Scientist: The target is a TIGR00725 family protein from Bacteroidota: MNASRVQATVIGDSDAEPEALTAAEAVGAILARLGVTVVTGGRGGIMEAASKGAAEAGGLTVGVLPFEDSSKANSWCKVVIPTGLGHARNYVNILCGDFIIVIGGGAGTLSEMCFAWIQNKPIFALKAFGGYAQEFAGKQLDSLRPDVVISCENLRELEKKIGDWLHLDNILN

The starting nanobody, numbered sequentially along its chain, is: QLQLVESGGGLVQAGGSMRLSCAASRNIRNDVVGWHRQAPGKQRELVAKIFRGKIDYADSVKGRFTISRDNTKNTVYLQMNSLKVEDTAVYYCAAVGPQALKPYWGQGTQVTVSS

Predicted structure:
């Protein structure tokens, strides 16, 4: 069975409000149950919460660190990649994902959203938790792509829209 | 909007090989891209499709045809080996993006396999 190997990069702040952390944990669990490997920047906040939710649901987790030292990853990353690239790690983090999930987010998260946009990747924004996820939900980042950042009002809608995307090939039969 | 242009079709003897190309007007690395064919008097049928490294072939071409993608050129290929007369058809490239409701289709390229 090599039907597909699917990876999602979950992005968001290294410090986040408890409600956003709870949502990120649920996102990780959803992805794990869908058979999707969870990739993050390997640090705290949204990254740690998503990794925890995925790991506890039996999913594979990957942390793509900006540091040369793998010991700086949160404890929920099964695979740790110490890139040593600093901010440039954000590009590698995005390249790892077949699709991107964004929760909240400041400038670092926005840079990753831009990389994802340029790479023609689907971006699912969970909009309830502010930040650039909320700002760009349902909007284009620029006019060079005809589609939008995919707006998700809640976890149920997020799961449905990810599922629809995972089976996109069913349209072409 | 997406434009797809097929090329590489023509006349080939049975047992021969041919490579079709589908050039896209934008990056299609995250699209589902496929080849369909329509023989005279027949319904259009899926030949091969590729999505994020997942590849599916029709049983009739499995082992003879190979779909591949060059993302630096926004191009998808169909390598057709051990061609048979029954492979004669117009071959269409199709793509569907992450939020598309239906596929975009190319104009088609004729493949004729003579005995």
């Amino acid at each position: 069975m090599n039907a597909s190997r699917v990876q999602a990069t979950v992005i968001g702040d290294s410090d986040a409000e408890p409600e956003a952390l709870t949502a990120a944990e649920a996102v990780g669990a959803i992805l794990a149950r869908l058979g999707v490997t969870v990739v993050t920047g390997g640090r705290g906040g949204i990254m740690e919460a998503a990794s925890k939710g995925a790991a506890e649901a039996g999913g594979l987790t990957v942390g793509v660190l900006p540091f040369e030292d793998s010991s700086k990853a949160n404890s929920w990353c099964k695979v740790v990649i110490p890139t040593g690239l600093g901010h440039a790690r954000n590009y590698v983090n995005i390249l790892c994902g077949d699709f991107i999930i964004v929760i909240g987010g400041g400038a670092g998260t926005l840079s990753e959203m831009c990389f994802a946009w340029i790479q023609n990747k689907p971006i699912f924004a969970l909009k309830a938790f502010g930040g650039y996820a909320q700002e760009f939900a349902g909007k284009q980042l620029d006019s060079l792509r005809p589609d939008v950042v995919i707006s998700c009002e809640n976890l149920r809608e997020l799961e449905k829209k990810i599922g629809d995307w995972l089976h996109l090939d069913n349209i072409l039969n | 909007q997406l434009q797809l242009v097929e090329s590489g079709g023509g006349l080939v003897q049975a047992g021969g090989s041919m490579r079709l190309s589908c050039a896209a007007s934008r990056n299609i690395r995250n699209d589902v891209v496929g080849w369909h064919r329509q023989a005279p008097g027949k319904q259009r049928e899926l030949v091969a499709k590729i999505f994020r490294g997942k590849i599916d072939y029709a049983d009739s071409v499995k082992g003879r045809f190979t779909i591949s993608r060059d993302n630096t050129k926004n191009t998808v290929y169909l390598q057709m080996n051990s061609l048979k007369v029954e492979d004669t058809a117009v071959y269409y490239c199709a793509a569907v993006g992450p939020q598309a409701l239906k596929p975009y289709w190319g104009q088609g390229t004729q493949v004729t396999v003579s005995s």

Colleague: All structures and binding changes here are computed predictions, not measurements.

Scientist: What happens with R52Q? That CDR2 arginine lies against the target's D98 and W165.

Colleague: It underperforms the starting design in silico, so R52 stays. No reliable pose emerges, leaving the new contacts unknown. Glutamine may lack the reach and positive charge that suit an aspartate beside an aromatic ring.

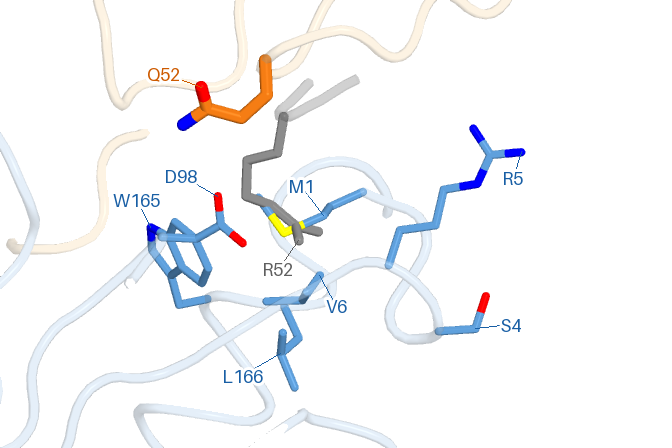
R52Q near target D98 and W165, with the old side chain gray, the new one orange and target residues blue. Throughout, dashed lines are the polar contacts of just the one model drawn; a bond that most other predictions lack is treated as absent in the text.

Scientist: In CDR3, Q99 touches target D147, V148 and I150 and hydrogen-bonds to the V148 backbone. How does Q99N fare?

Colleague: Predicted binding is about the same, and Q99 is kept. The shorter amide gives up V148 and I150 but hydrogen-bonds to D147. Elsewhere, binder R52 gains a salt bridge to target D98, so gains may offset losses.

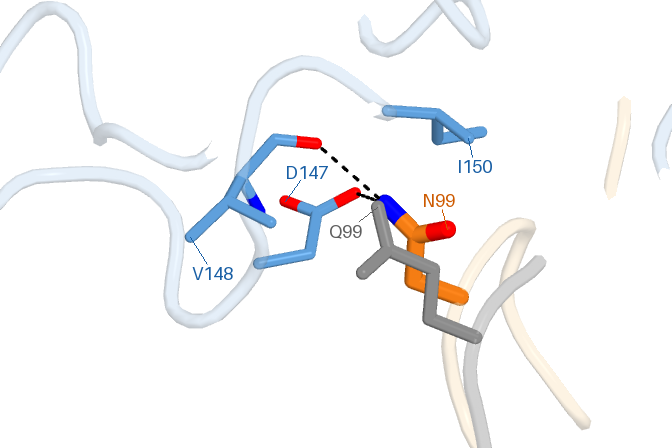
Q99N beside target D147, V148 and I150.

Scientist: And Q99I, which removes the amide that bonds to target V148?

Colleague: It also comes out level and is not adopted. Isoleucine rests against target D147 and I150, and the salt bridge from binder R52 appears again. Taken together, the two mutations suggest that the bond to V148 is dispensable.

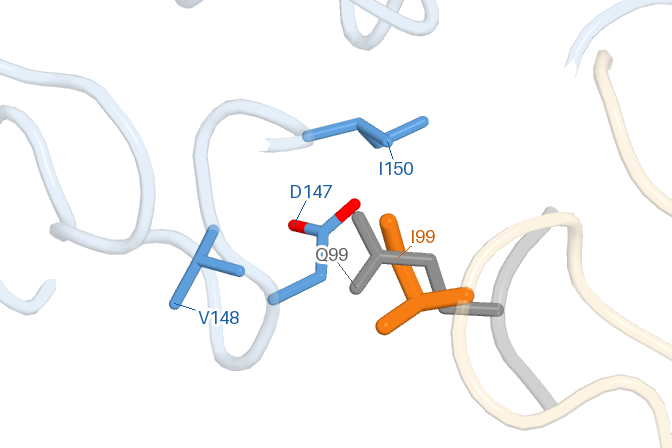
Q99I beside target D147, V148 and I150.

Scientist: F51 in CDR2 sits against target W165, L168 and D169. What does F51V do?

Colleague: That design underperforms, so F51 remains. Valine reaches only D169, and binder K54 loses its salt bridge to that aspartate. The large ring probably covers the hydrophobic face of this target helix in a way valine cannot.

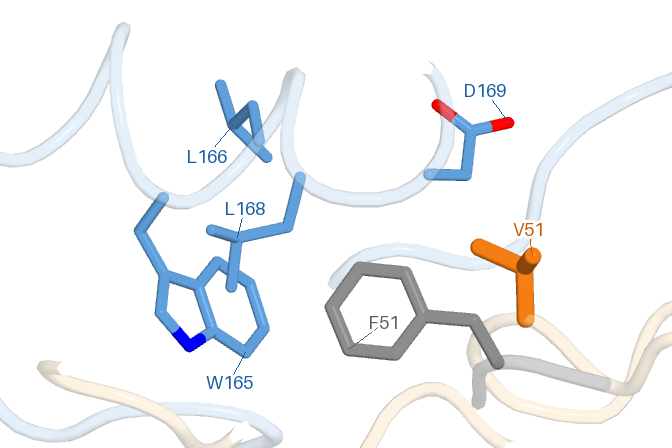
F51V with target W165, L166, L168 and D169.

Scientist: What about L101R, where the CDR3 leucine only grazes target I171?

Colleague: It outperforms the start in silico and becomes the working design. The arginine also does no more than graze I171, so the contacts do not explain the gain.

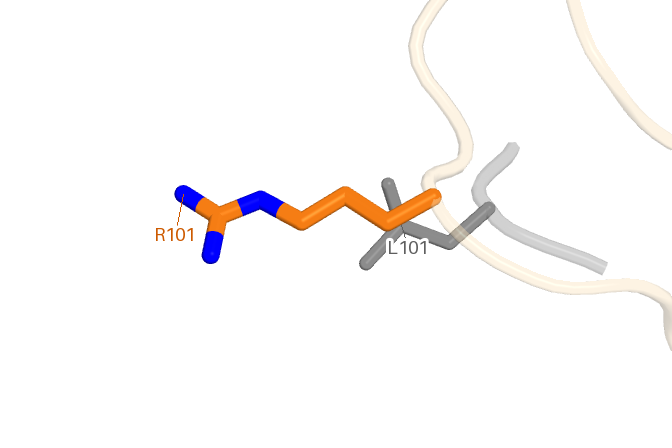
L101R, with no target residue near enough to be drawn.

Scientist: K49 in CDR2 lies against target D169 and L172, hydrogen-bonding to both backbones and to N173. What comes of K49A?

Colleague: It underperforms the working design by a wide margin, and lysine stays. There is no trustworthy pose to inspect, but alanine's side chain cannot donate hydrogen bonds, so it probably loses a hold on the target's C-terminal end.

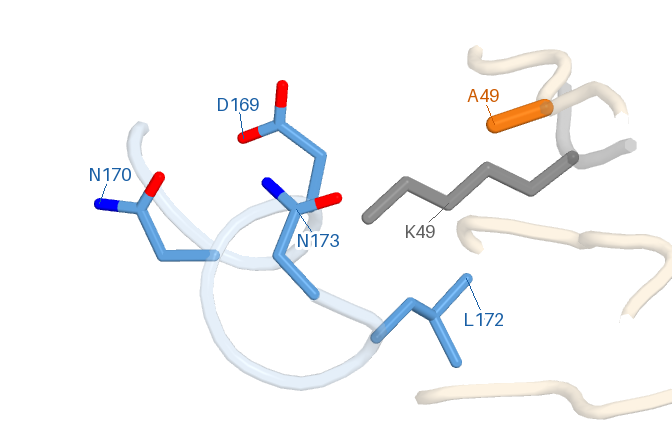
K49A near target D169, N170, L172 and N173.

Scientist: In CDR1, R29 hydrogen-bonds to both the side chain and backbone of target Q119. How does R29Q compare?

Colleague: The two are roughly tied, so R29 is retained. Glutamine keeps the backbone bond and leans on target N120, while binder N27 loses its bond to N120. A neutral hydrogen-bond donor appears sufficient here.

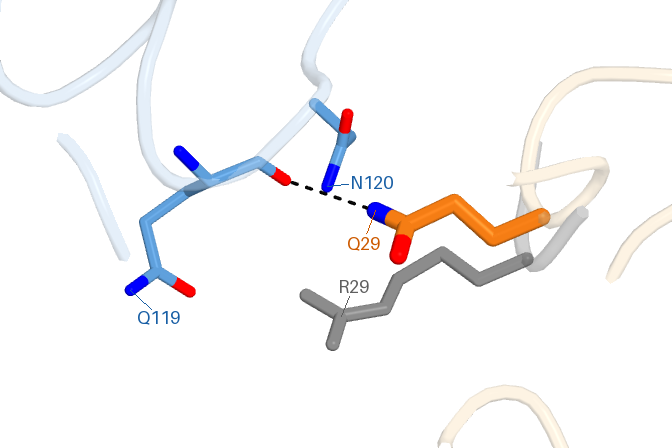
R29Q beside target Q119 and N120.

Scientist: K49E reverses the charge of the lysine that bonds to target D169, L172 and N173. What is predicted?

Colleague: The design underperforms heavily and is set aside. Its placement is uncertain, but glutamate cannot replace lysine as a donor to backbone carbonyls, and it may also be repelled by D169.

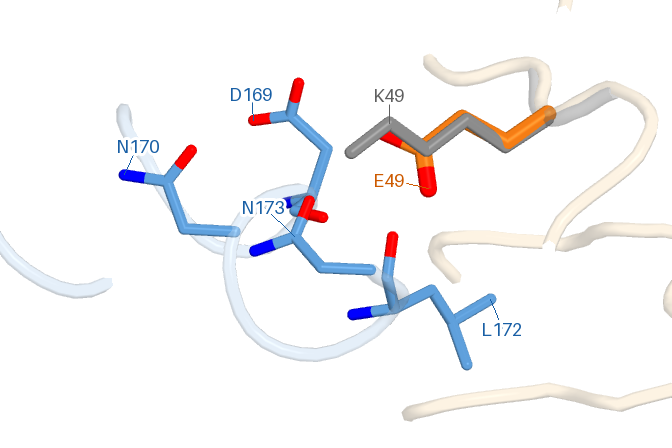
K49E laid onto the earlier design's pose, with target D169, N170, L172 and N173.

Scientist: D56 in CDR2 sits near target D169, one negative charge facing another. What does D56N change?

Colleague: Predicted binding hardly moves, and D56 stays. Asparagine removes the like-charge pairing but scarcely reaches D169, while the binder's framework residue H36 gains contact with target N173. The repulsion presumably costs little.

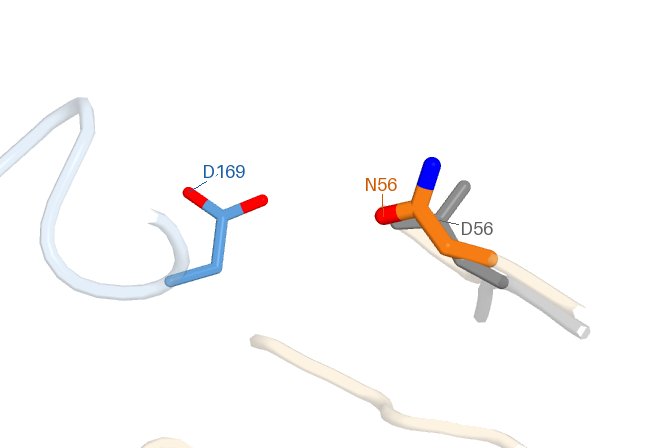
D56N near target D169.

Scientist: P98 in CDR3 rests on target P122 and W165. How about P98Y?

Colleague: This outperforms by a large margin in silico, joining L101R in the working design. Tyrosine lies against target I150, D164 and W165 and hydrogen-bonds to the K161 backbone. Binder R101 now forms a salt bridge with D164, although binder Q99 loses its bond to target V148. The gain could come from the new polar side chain, or from freeing the loop of proline's constraint.

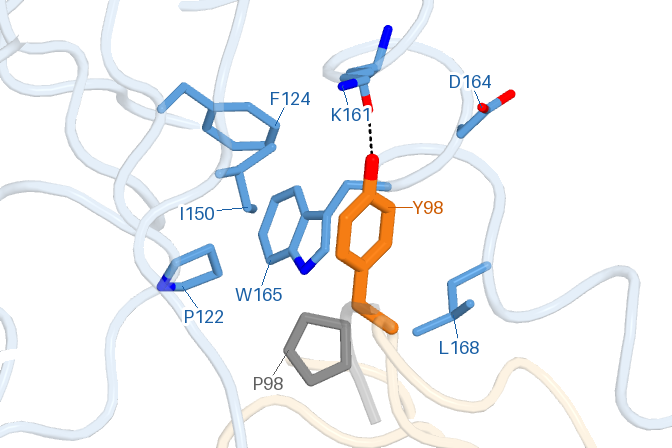
P98Y among target P122, I150, K161, D164 and W165.

Scientist: With Y98 present, binder K49 still bonds to the backbones of target D169 and L172. What does K49A do in this setting?

Colleague: Again it underperforms severely, so K49 is kept. This time there is a pose, in which alanine merely brushes L172 and both bonds are gone. That supports the idea of lysine as an anchor whose loss the altered CDR3 cannot make up for.

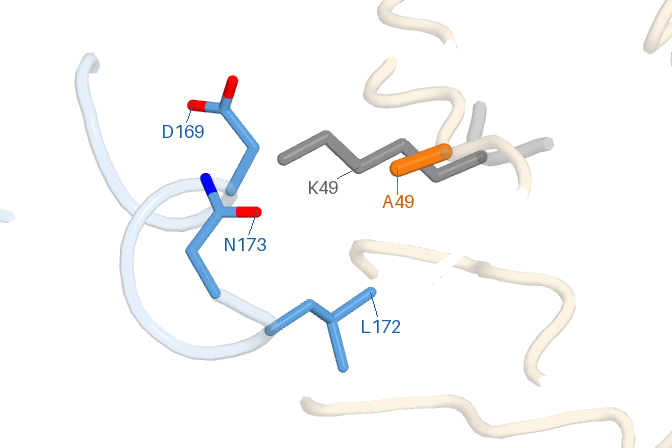
K49A with target D169, L172 and N173.

Scientist: V32 in CDR1 nestles against target L168, D169 and L172. What follows from V32M?

Colleague: Methionine underperforms valine and is dropped. It touches target L168, N170 and I171, and the binder shifts position. Binder K49 loses its bond to target D169, while binder F51 and V96 come off target W165 and L168, respectively. The longer side chain probably does not fit the space and displaces its neighbours.

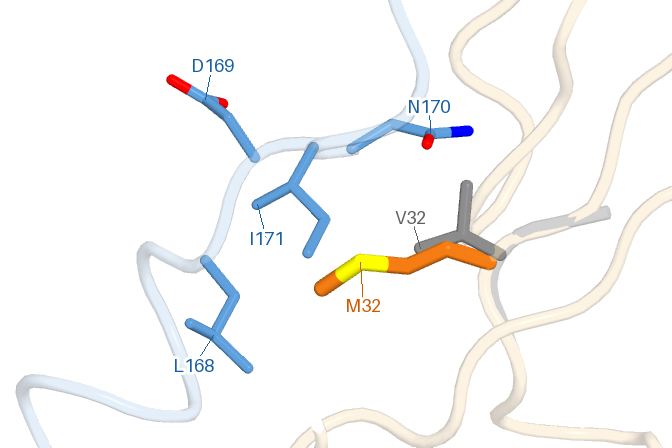
V32M with the old binder laid onto the new pose, showing target L168, D169, N170 and I171.

Scientist: Binder Y98 contacts target I150, D164 and W165 and bonds to the K161 backbone. What happens with Y98N?

Colleague: It performs about as well as the working design, which keeps Y98. Asparagine instead touches target P122 and hydrogen-bonds to D147. The aromatic ring therefore seems unnecessary for the earlier gain. Both residues can form hydrogen bonds and both lack proline's rigidity, and either feature could be what matters.

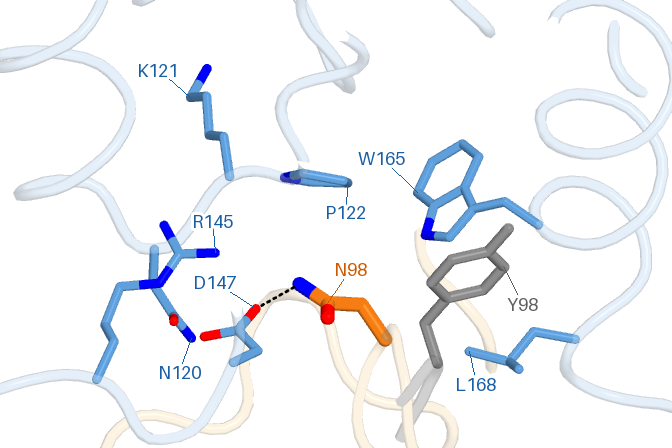
Y98N among target P122, R145, D147 and W165.

Scientist: P103 in CDR3 makes only glancing contact with target I171 and L172. How does P103L do?

Colleague: It outperforms in silico and is carried forward with L101R and P98Y. Leucine itself only skims L172, so direct packing does not explain the result. Elsewhere, binder R29 settles against target N120 and the like-charged K121, while binder Y98 leaves target K161 and D164. Replacing proline may let the loop sit differently.

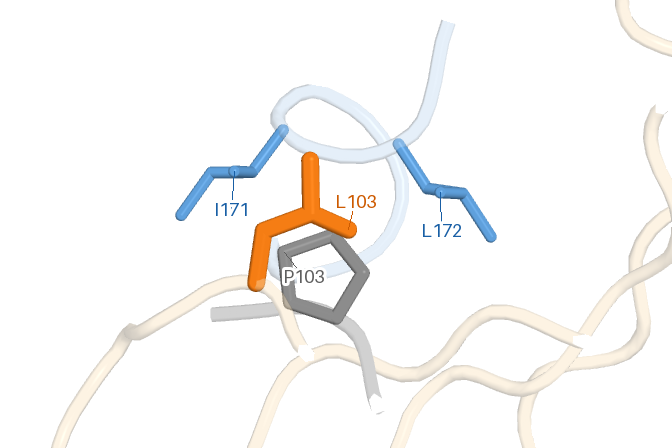
P103L near target I171 and L172.

Scientist: Binder D56 is still close to the negative charge of target D169. What does D56N do on this working design?

Colleague: Once more there is no appreciable difference, and the mutation is left out. Asparagine has only marginal contact with D169. Seeing this in two backgrounds suggests that the charge pairing matters little.

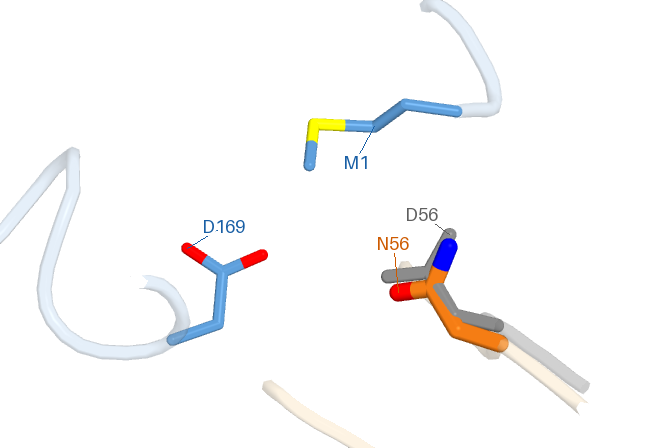
D56N with target M1 and D169.

Scientist: And V33Y? That CDR1 valine hardly reaches target L172.

Colleague: The design underperforms, so V33 stays. Tyrosine makes no more contact with L172 than valine does. Binder H36 and L46 lose contacts with target N173, though binder K49 gains a salt bridge to target D169. These mixed changes give no clear cause, but the added bulk may disturb neighbouring binder residues.

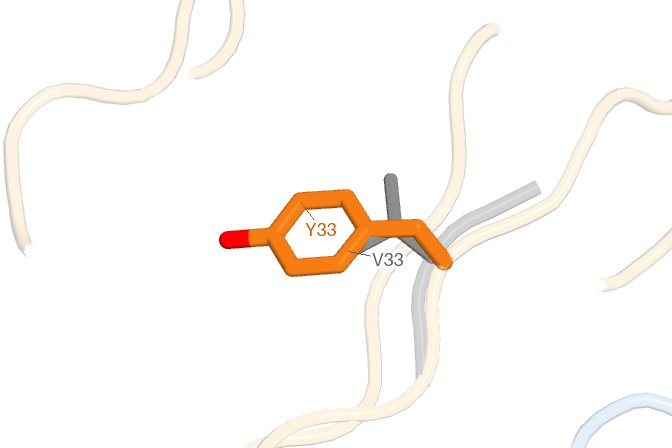
V33Y, with no target residue close enough to be shown.

Scientist: N30 in CDR1 touches target P122 and W165. Its side chain hydrogen-bonds to the target's N120 backbone, and its own backbone bonds to W165. What about N30F?

Colleague: Phenylalanine underperforms and is not kept. It spreads over target D98, N120, K121, P122 and W165 and preserves the bond to W165, but the bond to N120 disappears. Binder R29 also comes away from N120 and K121. A small, well-placed amide seems worth more here than broader packing.

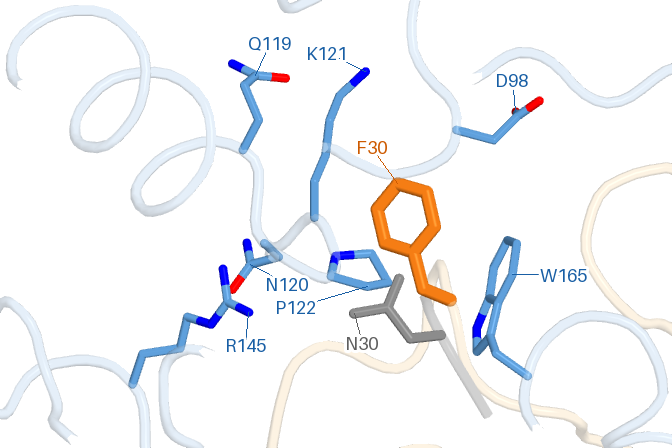
N30F among target D98, N120, K121, P122 and W165.

Scientist: Which design comes out best overall?

Colleague: The one carrying P98Y, L101R and P103L. It far outperforms the start in silico, and its interface is predicted with confidence. In this model, binder Y98 hydrogen-bonds to target R145 and D147 and rests on P122 and W165, while binder R101 lies along target D164, L168 and I171. Its sequence is: QLQLVESGGGLVQAGGSMRLSCAASRNIRNDVVGWHRQAPGKQRELVAKIFRGKIDYADSVKGRFTISRDNTKNTVYLQMNSLKVEDTAVYYCAAVGYQARKLYWGQGTQVTVSS

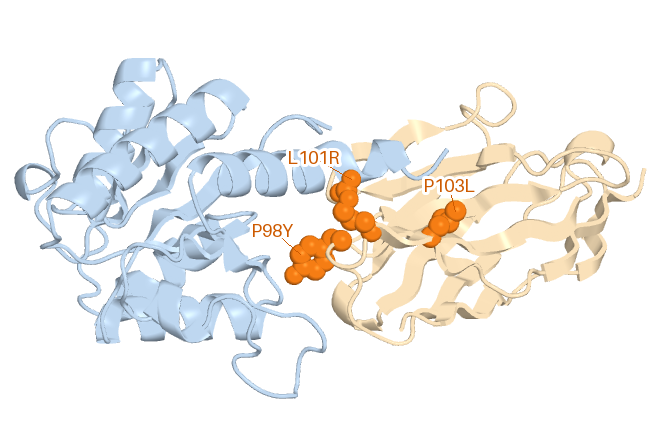
The whole final complex, with the target pale blue, the binder pale orange and the side chains that differ from the start as orange spheres.

Scientist: So what does this target want from a binder?

Colleague: The predictions favor close-fitting hydrophobic cover over the target's W165, L168, I171 and L172. The binder supplies it with a large ring at 51, a compact valine at 32 and V96, which is not varied here. Beside that patch, they strongly favor lysine at binder position 49, donating hydrogen bonds to the backbones of target D169 and L172. They also prefer arginine to glutamine at 52, and a small amide at 30 that reaches the target's N120 backbone.

In CDR3, the predictions favor tyrosine or asparagine over proline at 98, arginine at 101 and leucine at 103, although direct contacts do not readily explain the last two. Binder positions 29, 56 and 99 tolerate the substitutions tried. The changes to avoid are truncating K49 or reversing its charge, shrinking F51, and adding bulk at 30, 32 or 33.